Review of a minibinder against an Acidobacteriota phosphatase domain

An arginine on one helix of the target marked this site, its side chain touching both acidic and hydrophobic residues of the binder. The target was a phosphotyrosine protein phosphatase I domain-containing protein from Acidobacteriota, and the binder an 89-residue helical minibinder. All structures and binding effects here were inferred by computation, not measured.

Target sequence: MIAQMLMIVSLSMGQPAKPAAPEVVFVCEHGAAKSVIATAYFNKIAAERGLRARATYRGVNPQTDLSVGALKGLRDDGLATPDRKPSPITQADVDAAAVIFAIGCTLPANATASGKAGSWDDVPEDKGYAATRGAIKKHVEHLIDELLKKQRSQ

Starting binder: NSANYYKLVLEVFDEGDKDPEYAAMDAEIKALEAELTPEELAEVESKLEENVLSSGMSKEEMIAKYVEYQKERLELLRKALAEKEAAAQ

A model of the two together, with the target as the first chain:
Amino acid sequence: MIAQMLMIVSLSMGQPAKPAAPEVVFVCEHGAAKSVIATAYFNKIAAERGLRARATYRGVNPQTDLSVGALKGLRDDGLATPDRKPSPITQADVDAAAVIFAIGCTLPANATASGKAGSWDDVPEDKGYAATRGAIKKHVEHLIDELLKKQRSQ
Amino acid sequence: NSANYYKLVLEVFDEGDKDPEYAAMDAEIKALEAELTPEELAEVESKLEENVLSSGMSKEEMIAKYVEYQKERLELLRKALAEKEAAAQ
């Protein structure tokens, strides 16, 4: 009885979850709009194109709540909307990430030093959802193209 | 918790779209948007307050803020089209 329970628990606990897809971390200043939009478009397009990677979002200086404009824009575009408050990029995030992209913000030194960081500095600020989404979508498509090439060579 | 709040925000968008005050202006908003270029629309959006909802609000407050935002947007769209038409003369 006890040995069977320990074996069952051990097998459940000793079997890691199937390896998660590589994680892309998008970072903007507040973690509430640009990184959120990038995450939603990345996850949709990656799934459509057979890329086995997933994105998430973080802020350098997170605000309390997600941008209403971003939530409405994503809902109107028919994309998945996020279900989590803005949160700061942590060392654990940097360690777990395959790739980190700053969108109009300065990453903390640990993220910059990781060798995983890139930057998109040409995404419009304060020009409304459509302009921001358009620029982010172009960058996301190029990133997915690069990641697909890497996935196919493995 | 966070998941419940963002689900509520999505419900507010859906219920706000059906609010009689918004419904009365929706057709005009869409017609005005059709008369403006993406750049002109982006200029209108740049003048709006983006973060009008917060987790401290009731659902009723959120719907009121959403409708208020759409009224402000309608006024700016009317101005943008009027300015565009004046410049074309």

That arginine, R75, formed salt bridges with D14 and D17 on the binder's first helix. From the same helix, F13 lay against target V68, L71, K72 and R75, while Y6 reached the target loops around D65 and D83.

Trial 1. If tested, A34E should come out about level with the running best, then the starting design. Neither alanine nor glutamate at this position on the binder's second helix kept in contact with the target, so the added charge probably had nothing to act on. A34 stayed.

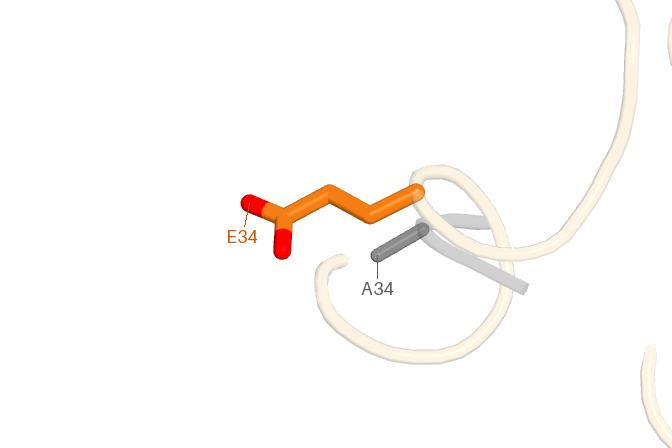
Close-up of A34E, with the old side chain gray and the new one orange; target residues, blue when shown, are too distant to appear. Here and below, any dashes link polar atoms that lie close in one sampled model; the text goes by what most predictions agree on, which may be fewer bonds.

Trial 2. Next came D14L. Predicted verdict: a loss. Binder D14 had formed a salt bridge with target R75, and with leucine there the binder could not be placed reliably. Leucine offers neither charge nor side-chain hydrogen bonds, so losing that pairing was a likely cause.

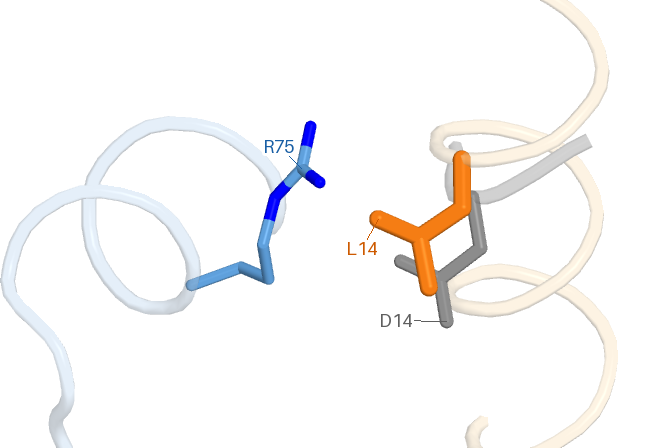
D14L beside target R75.

Trial 3. F13W, compared with the running best, produced looser predicted binding. Binder F13 had rested on target V68, L71, K72 and R75, where the long carbon stems of lysine and arginine can extend a hydrophobic surface. The variant had no dependable binding geometry, perhaps because the larger indole ring fitted that surface poorly.

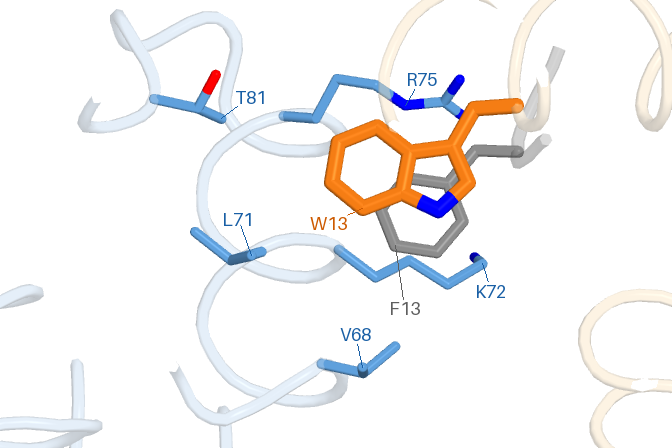
F13W among target V68, L71, K72, R75 and T81.

Trial 4. The model estimated that A64K boosted binding. This position on the binder's fourth helix made no lasting contact with the target as either alanine or lysine, so the contacts did not explain the gain. The variant became the running best, and K64 was carried forward.

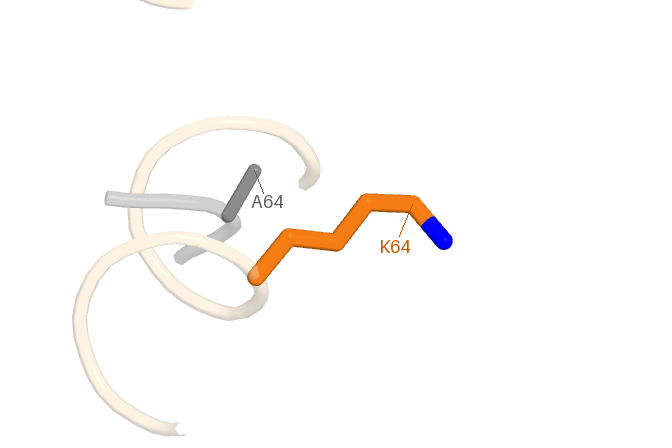
A64K, with no target residue near enough to be drawn.

Trial 5. In the prediction, Y6W rendered the binder far less sticky toward the target. Binder Y6 had hydrogen-bonded to target D65 and the backbone of L66 while nestling against L66, L71, D83, R84 and K85. Tryptophan is bulkier and lacks the hydroxyl, either of which might explain why no convincing complex emerged.

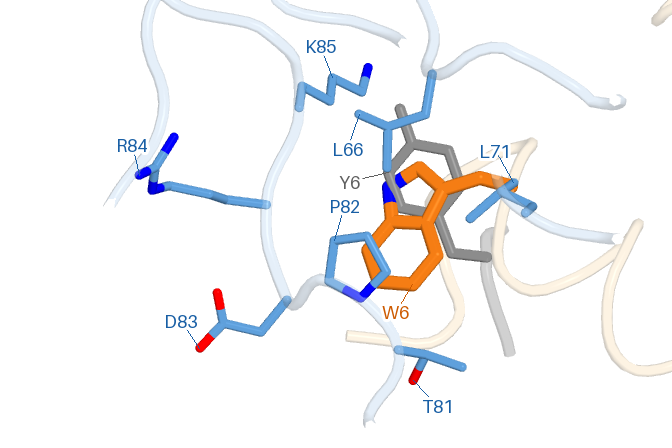
Y6W with target L66, L71 and the stretch from T81 to K85.

Trial 6. Here P38D kept computed binding about steady. The proline, on the binder's third helix, had no persistent target contact, and the aspartate only grazed target A131. Elsewhere, binder Y5 lost its packing against target D65. These changes seemed to matter little on balance, and P38 was retained.

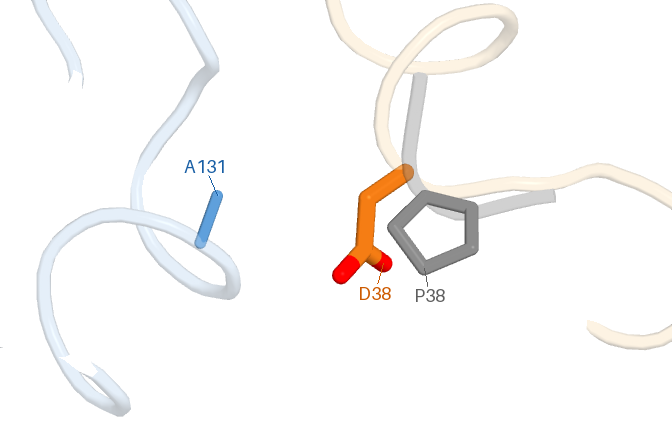
P38D near target A131, with the old binder laid onto the new pose.

Trial 7. Put to the test, D14E would be expected to fall behind the running best. Glutamate kept the charge with which binder D14 had paired with target R75, yet the binder's placement became uncertain. Together with D14L, this suggested that the salt bridge depended on aspartate's shorter reach as well as its charge.

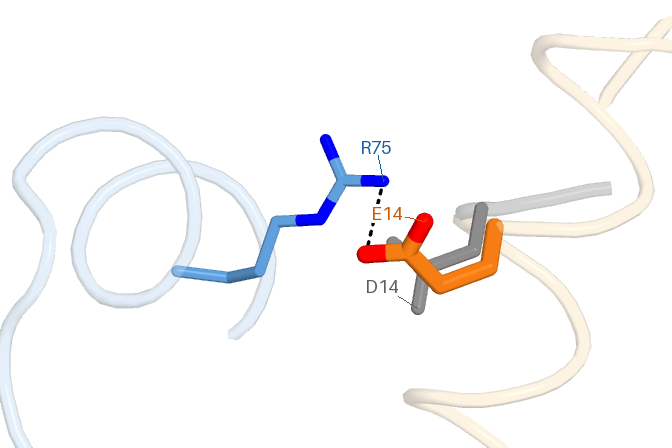
D14E beside target R75.

Trial 8. F13Q was assessed. Predicted verdict: a large loss. In the running best, binder F13 lay against target V68, L71 and K72, with a backbone hydrogen bond to R75. The glutamine variant found no well-defined position. A flexible, polar amide was probably a poor substitute for a flat hydrophobic ring on this patch.

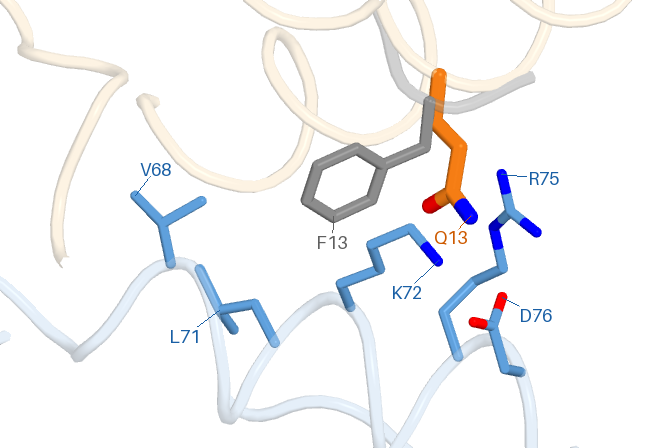
F13Q laid onto the earlier design's pose, with target V68, L71, K72, R75 and D76.

Trial 9. Against the running best, A3R produced much looser modelled binding. Binder A3 had just brushed target D83. Arginine might in principle pair with that acid, but the variant gave no trustworthy complex. The start of the first helix may have lain too close to the target loop to accommodate a long side chain.

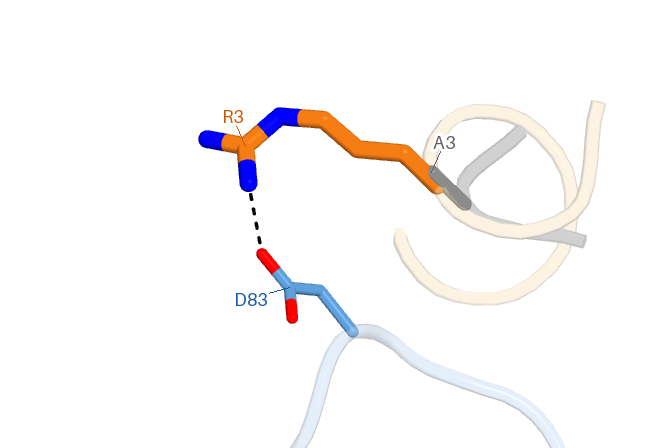
A3R next to target D83.

Trial 10. The model estimated that Y66R diminished binding. Binder Y66, on the fourth helix, had leaned against target K72, and with arginine the docking became doubtful. Replacing an aromatic ring with a positive charge beside a lysine plausibly traded useful packing for repulsion.

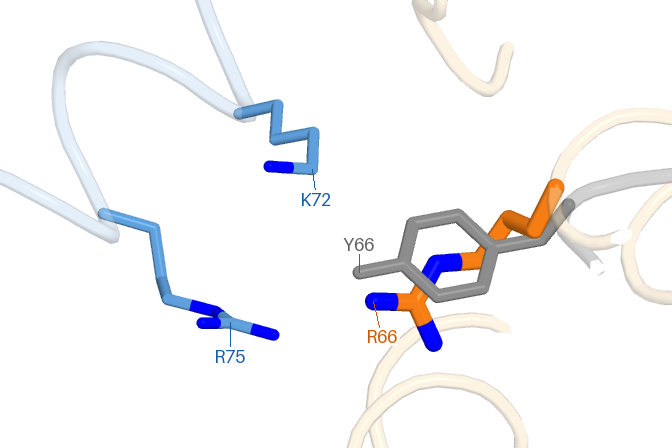
Y66R laid onto the earlier design's pose, with target K72 and R75.

Trial 11. As computed, S2H made the binder far less sticky toward the target. Binder S2 had sat against target K85, and the histidine variant could not be positioned with confidence. As with A3R, a small residue near the binder's N terminus had become a large one, so crowding against the target loop was a reasonable inference.

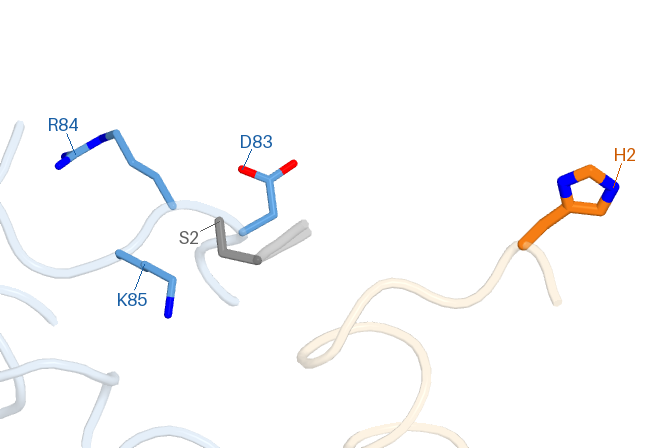
S2H laid onto the earlier design's pose, with target D83, R84 and K85.

Trial 12. Here F13H and S46R together lowered predicted binding sharply. Binder F13 had covered target V68, L71 and K72, whereas binder S46 only skimmed target D126 and K127. No reliable arrangement remained. Histidine's smaller, more polar ring was a natural suspect given the earlier F13 mutations, but neither change was tried alone.

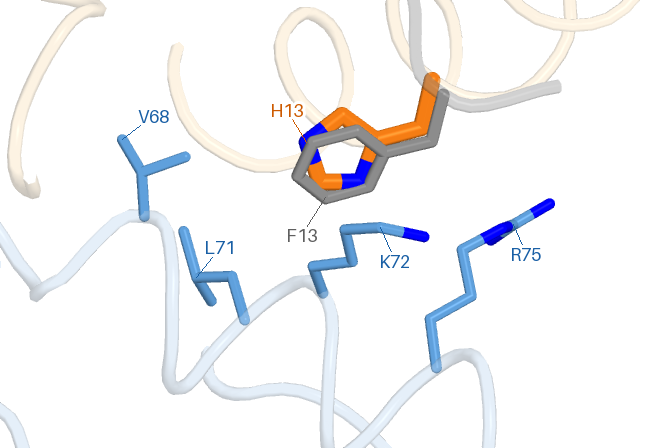
F13H among target V68, L71, K72 and R75.

Trial 13. If tested, Y6D should finish far behind the running best. The mutation removed the tyrosine that had hydrogen-bonded to target D65 and the L66 backbone, and left the binding mode unresolved. Aspartate was probably too short to replace the ring's packing, and its charge may have been repelled by target D65 and D83.

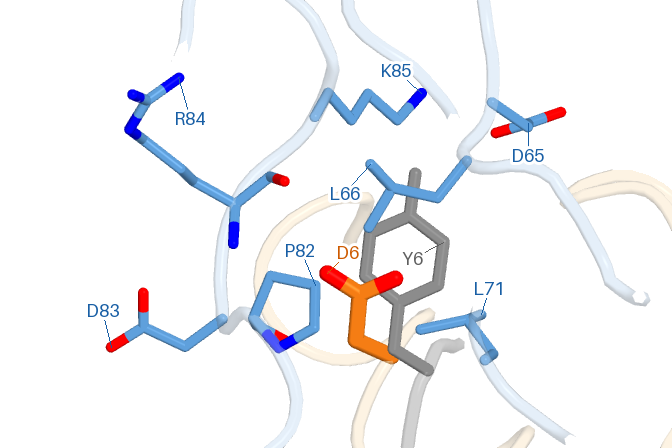
Y6D with target D65, L66, L71 and P82 to K85.

Trial 14. Next came L10M. Predicted verdict: a large gain. Binder L10 had touched target R75 and T81; methionine kept those contacts and also reached L71. Its flexible, unbranched chain plausibly filled the space between binder Y6 and F13 better. Elsewhere, binder D26 gained a salt bridge with target K72, although D26 also neared the like charge of target D76, and binder K30 that of K72. Binder S2 and A42 lost their packing on target K85 and K127, and binder F13 its backbone hydrogen bond to R75. M10 joined K64 in the running best.

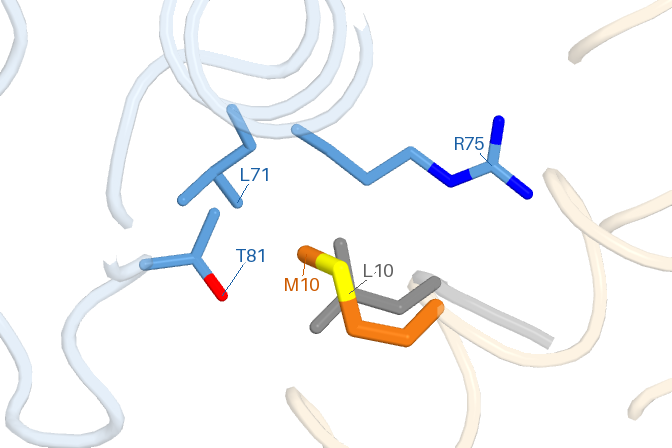
L10M with target L71, R75 and T81.

Trial 15. E50W, compared with the running best, produced far looser predicted binding. Binder E50, in a loop, had lain against target K127. Tryptophan instead met target V68, G69 and K72, and the binder shifted. Binder A42 regained target K127, but binder D26 lost its salt bridge to K72 and binder Y5 its packing on D65. The new hydrophobic contact appeared to come at the cost of a better overall fit.

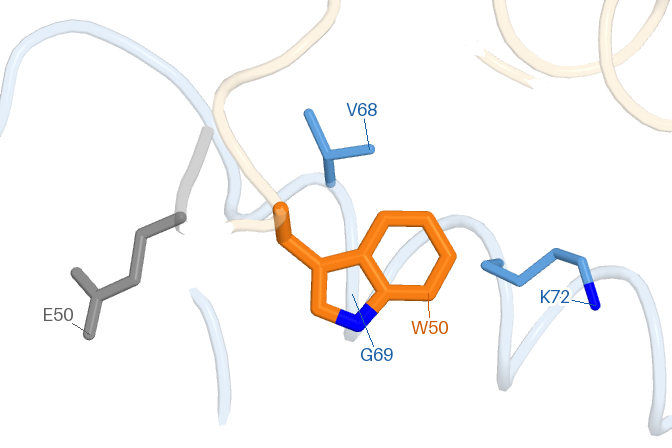
E50W with target V68, G69 and K72, the old binder laid onto the new pose.

Trial 16. The model estimated that G16L and V67D together boosted binding. Neither binder position, on the first and fourth helices respectively, held a steady target contact before or after. Binder S2 and A42 regained target K85 and K127, binder E45 moved away from the like charge of target D126 and lost a backbone hydrogen bond to K127, and binder D17 approached target D76. Replacing glycine may have steadied the first helix, but the credit could not be assigned to either mutation. Both were carried forward.

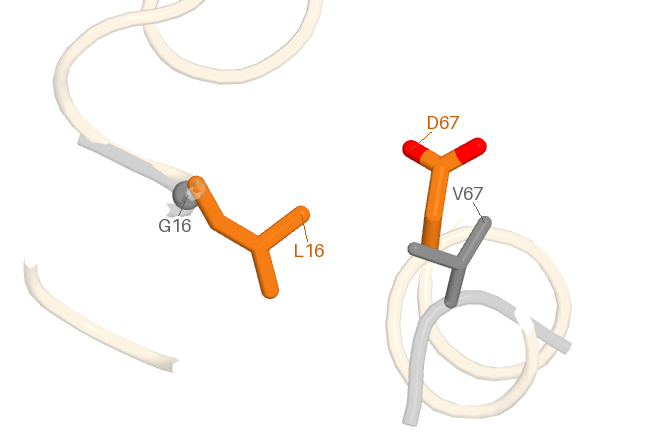
G16L and V67D, with no target residue near enough to be drawn.

Trial 17. In the prediction, Y6K with P38M left the binder about as sticky as before. Binder K6 gave up tyrosine's hydrogen bonds to target D65 and L66, but still touched L71, hydrogen-bonded to T81 and formed a salt bridge with D83. Binder Y5 took over bonding to the L66 backbone, and binder S55 gained a backbone hydrogen bond with D65. Binder P38 by now rested on target A131, and methionine added P124. These replacements may have offset the missing ring, though neither mutation was isolated. The running best was unchanged.

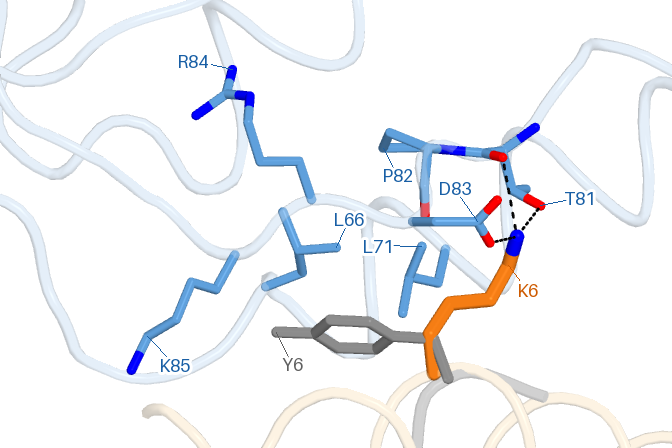
Y6K with target L66, L71 and T81 to K85.

Trial 18. Here F13Y with D14L lowered computed binding greatly. The pair added a hydroxyl to the ring lying on target V68, L71, K72 and R75 and removed an acid paired with R75, leaving no credible placement. D14L alone had cost less in an earlier design, which hinted that the hydroxyl was also unwelcome, without establishing it.

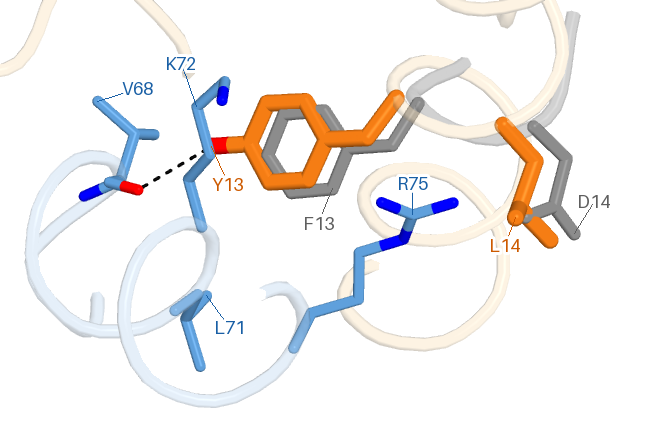
F13Y and D14L with target V68, L71, K72 and R75.

The best design overall came from trial 16. It carried L10M, G16L, A64K and V67D, had a confidently modelled interface, and was predicted to bind far better than the start.

Final binder: NSANYYKLVMEVFDELDKDPEYAAMDAEIKALEAELTPEELAEVESKLEENVLSSGMSKEEMIKKYDEYQKERLELLRKALAEKEAAAQ

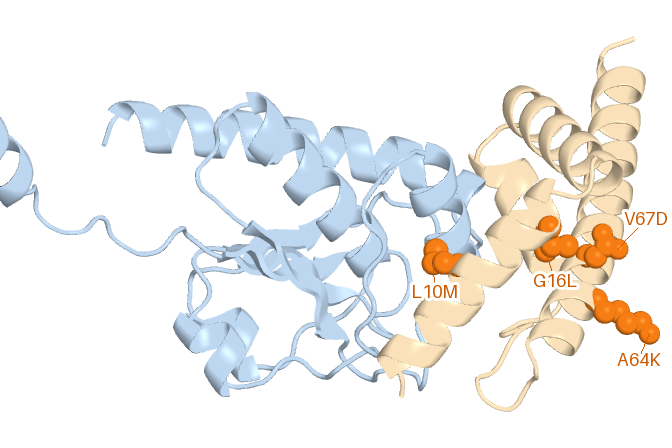
The whole final complex, with the target pale blue, the binder pale orange and the side chains that differ from the start as orange spheres.

The predictions favored an interface carried by the binder's first helix. Position 10 did better with methionine, reaching target L71 as well as R75 and T81. Position 13 did best with phenylalanine on the target's V68 to R75 patch. Position 14 preferred aspartate to glutamate or leucine, sharing target R75 with binder D17, which was never varied. Position 6 suited tyrosine, hydrogen-bonded to target D65 and L66, although lysine paired with target D83 was a comparable alternative alongside M38. Beyond that helix, binder Y66 and D26 supported target K72. Binder K64 and the L16 and D67 pair were also favored, despite lacking steady target contacts.

The predictions disfavored large side chains at binder positions 2 and 3, tryptophan at 6, 13 or 50, a polar replacement for F13, aspartate at 6 near the target's acids, and arginine at 66 beside target K72.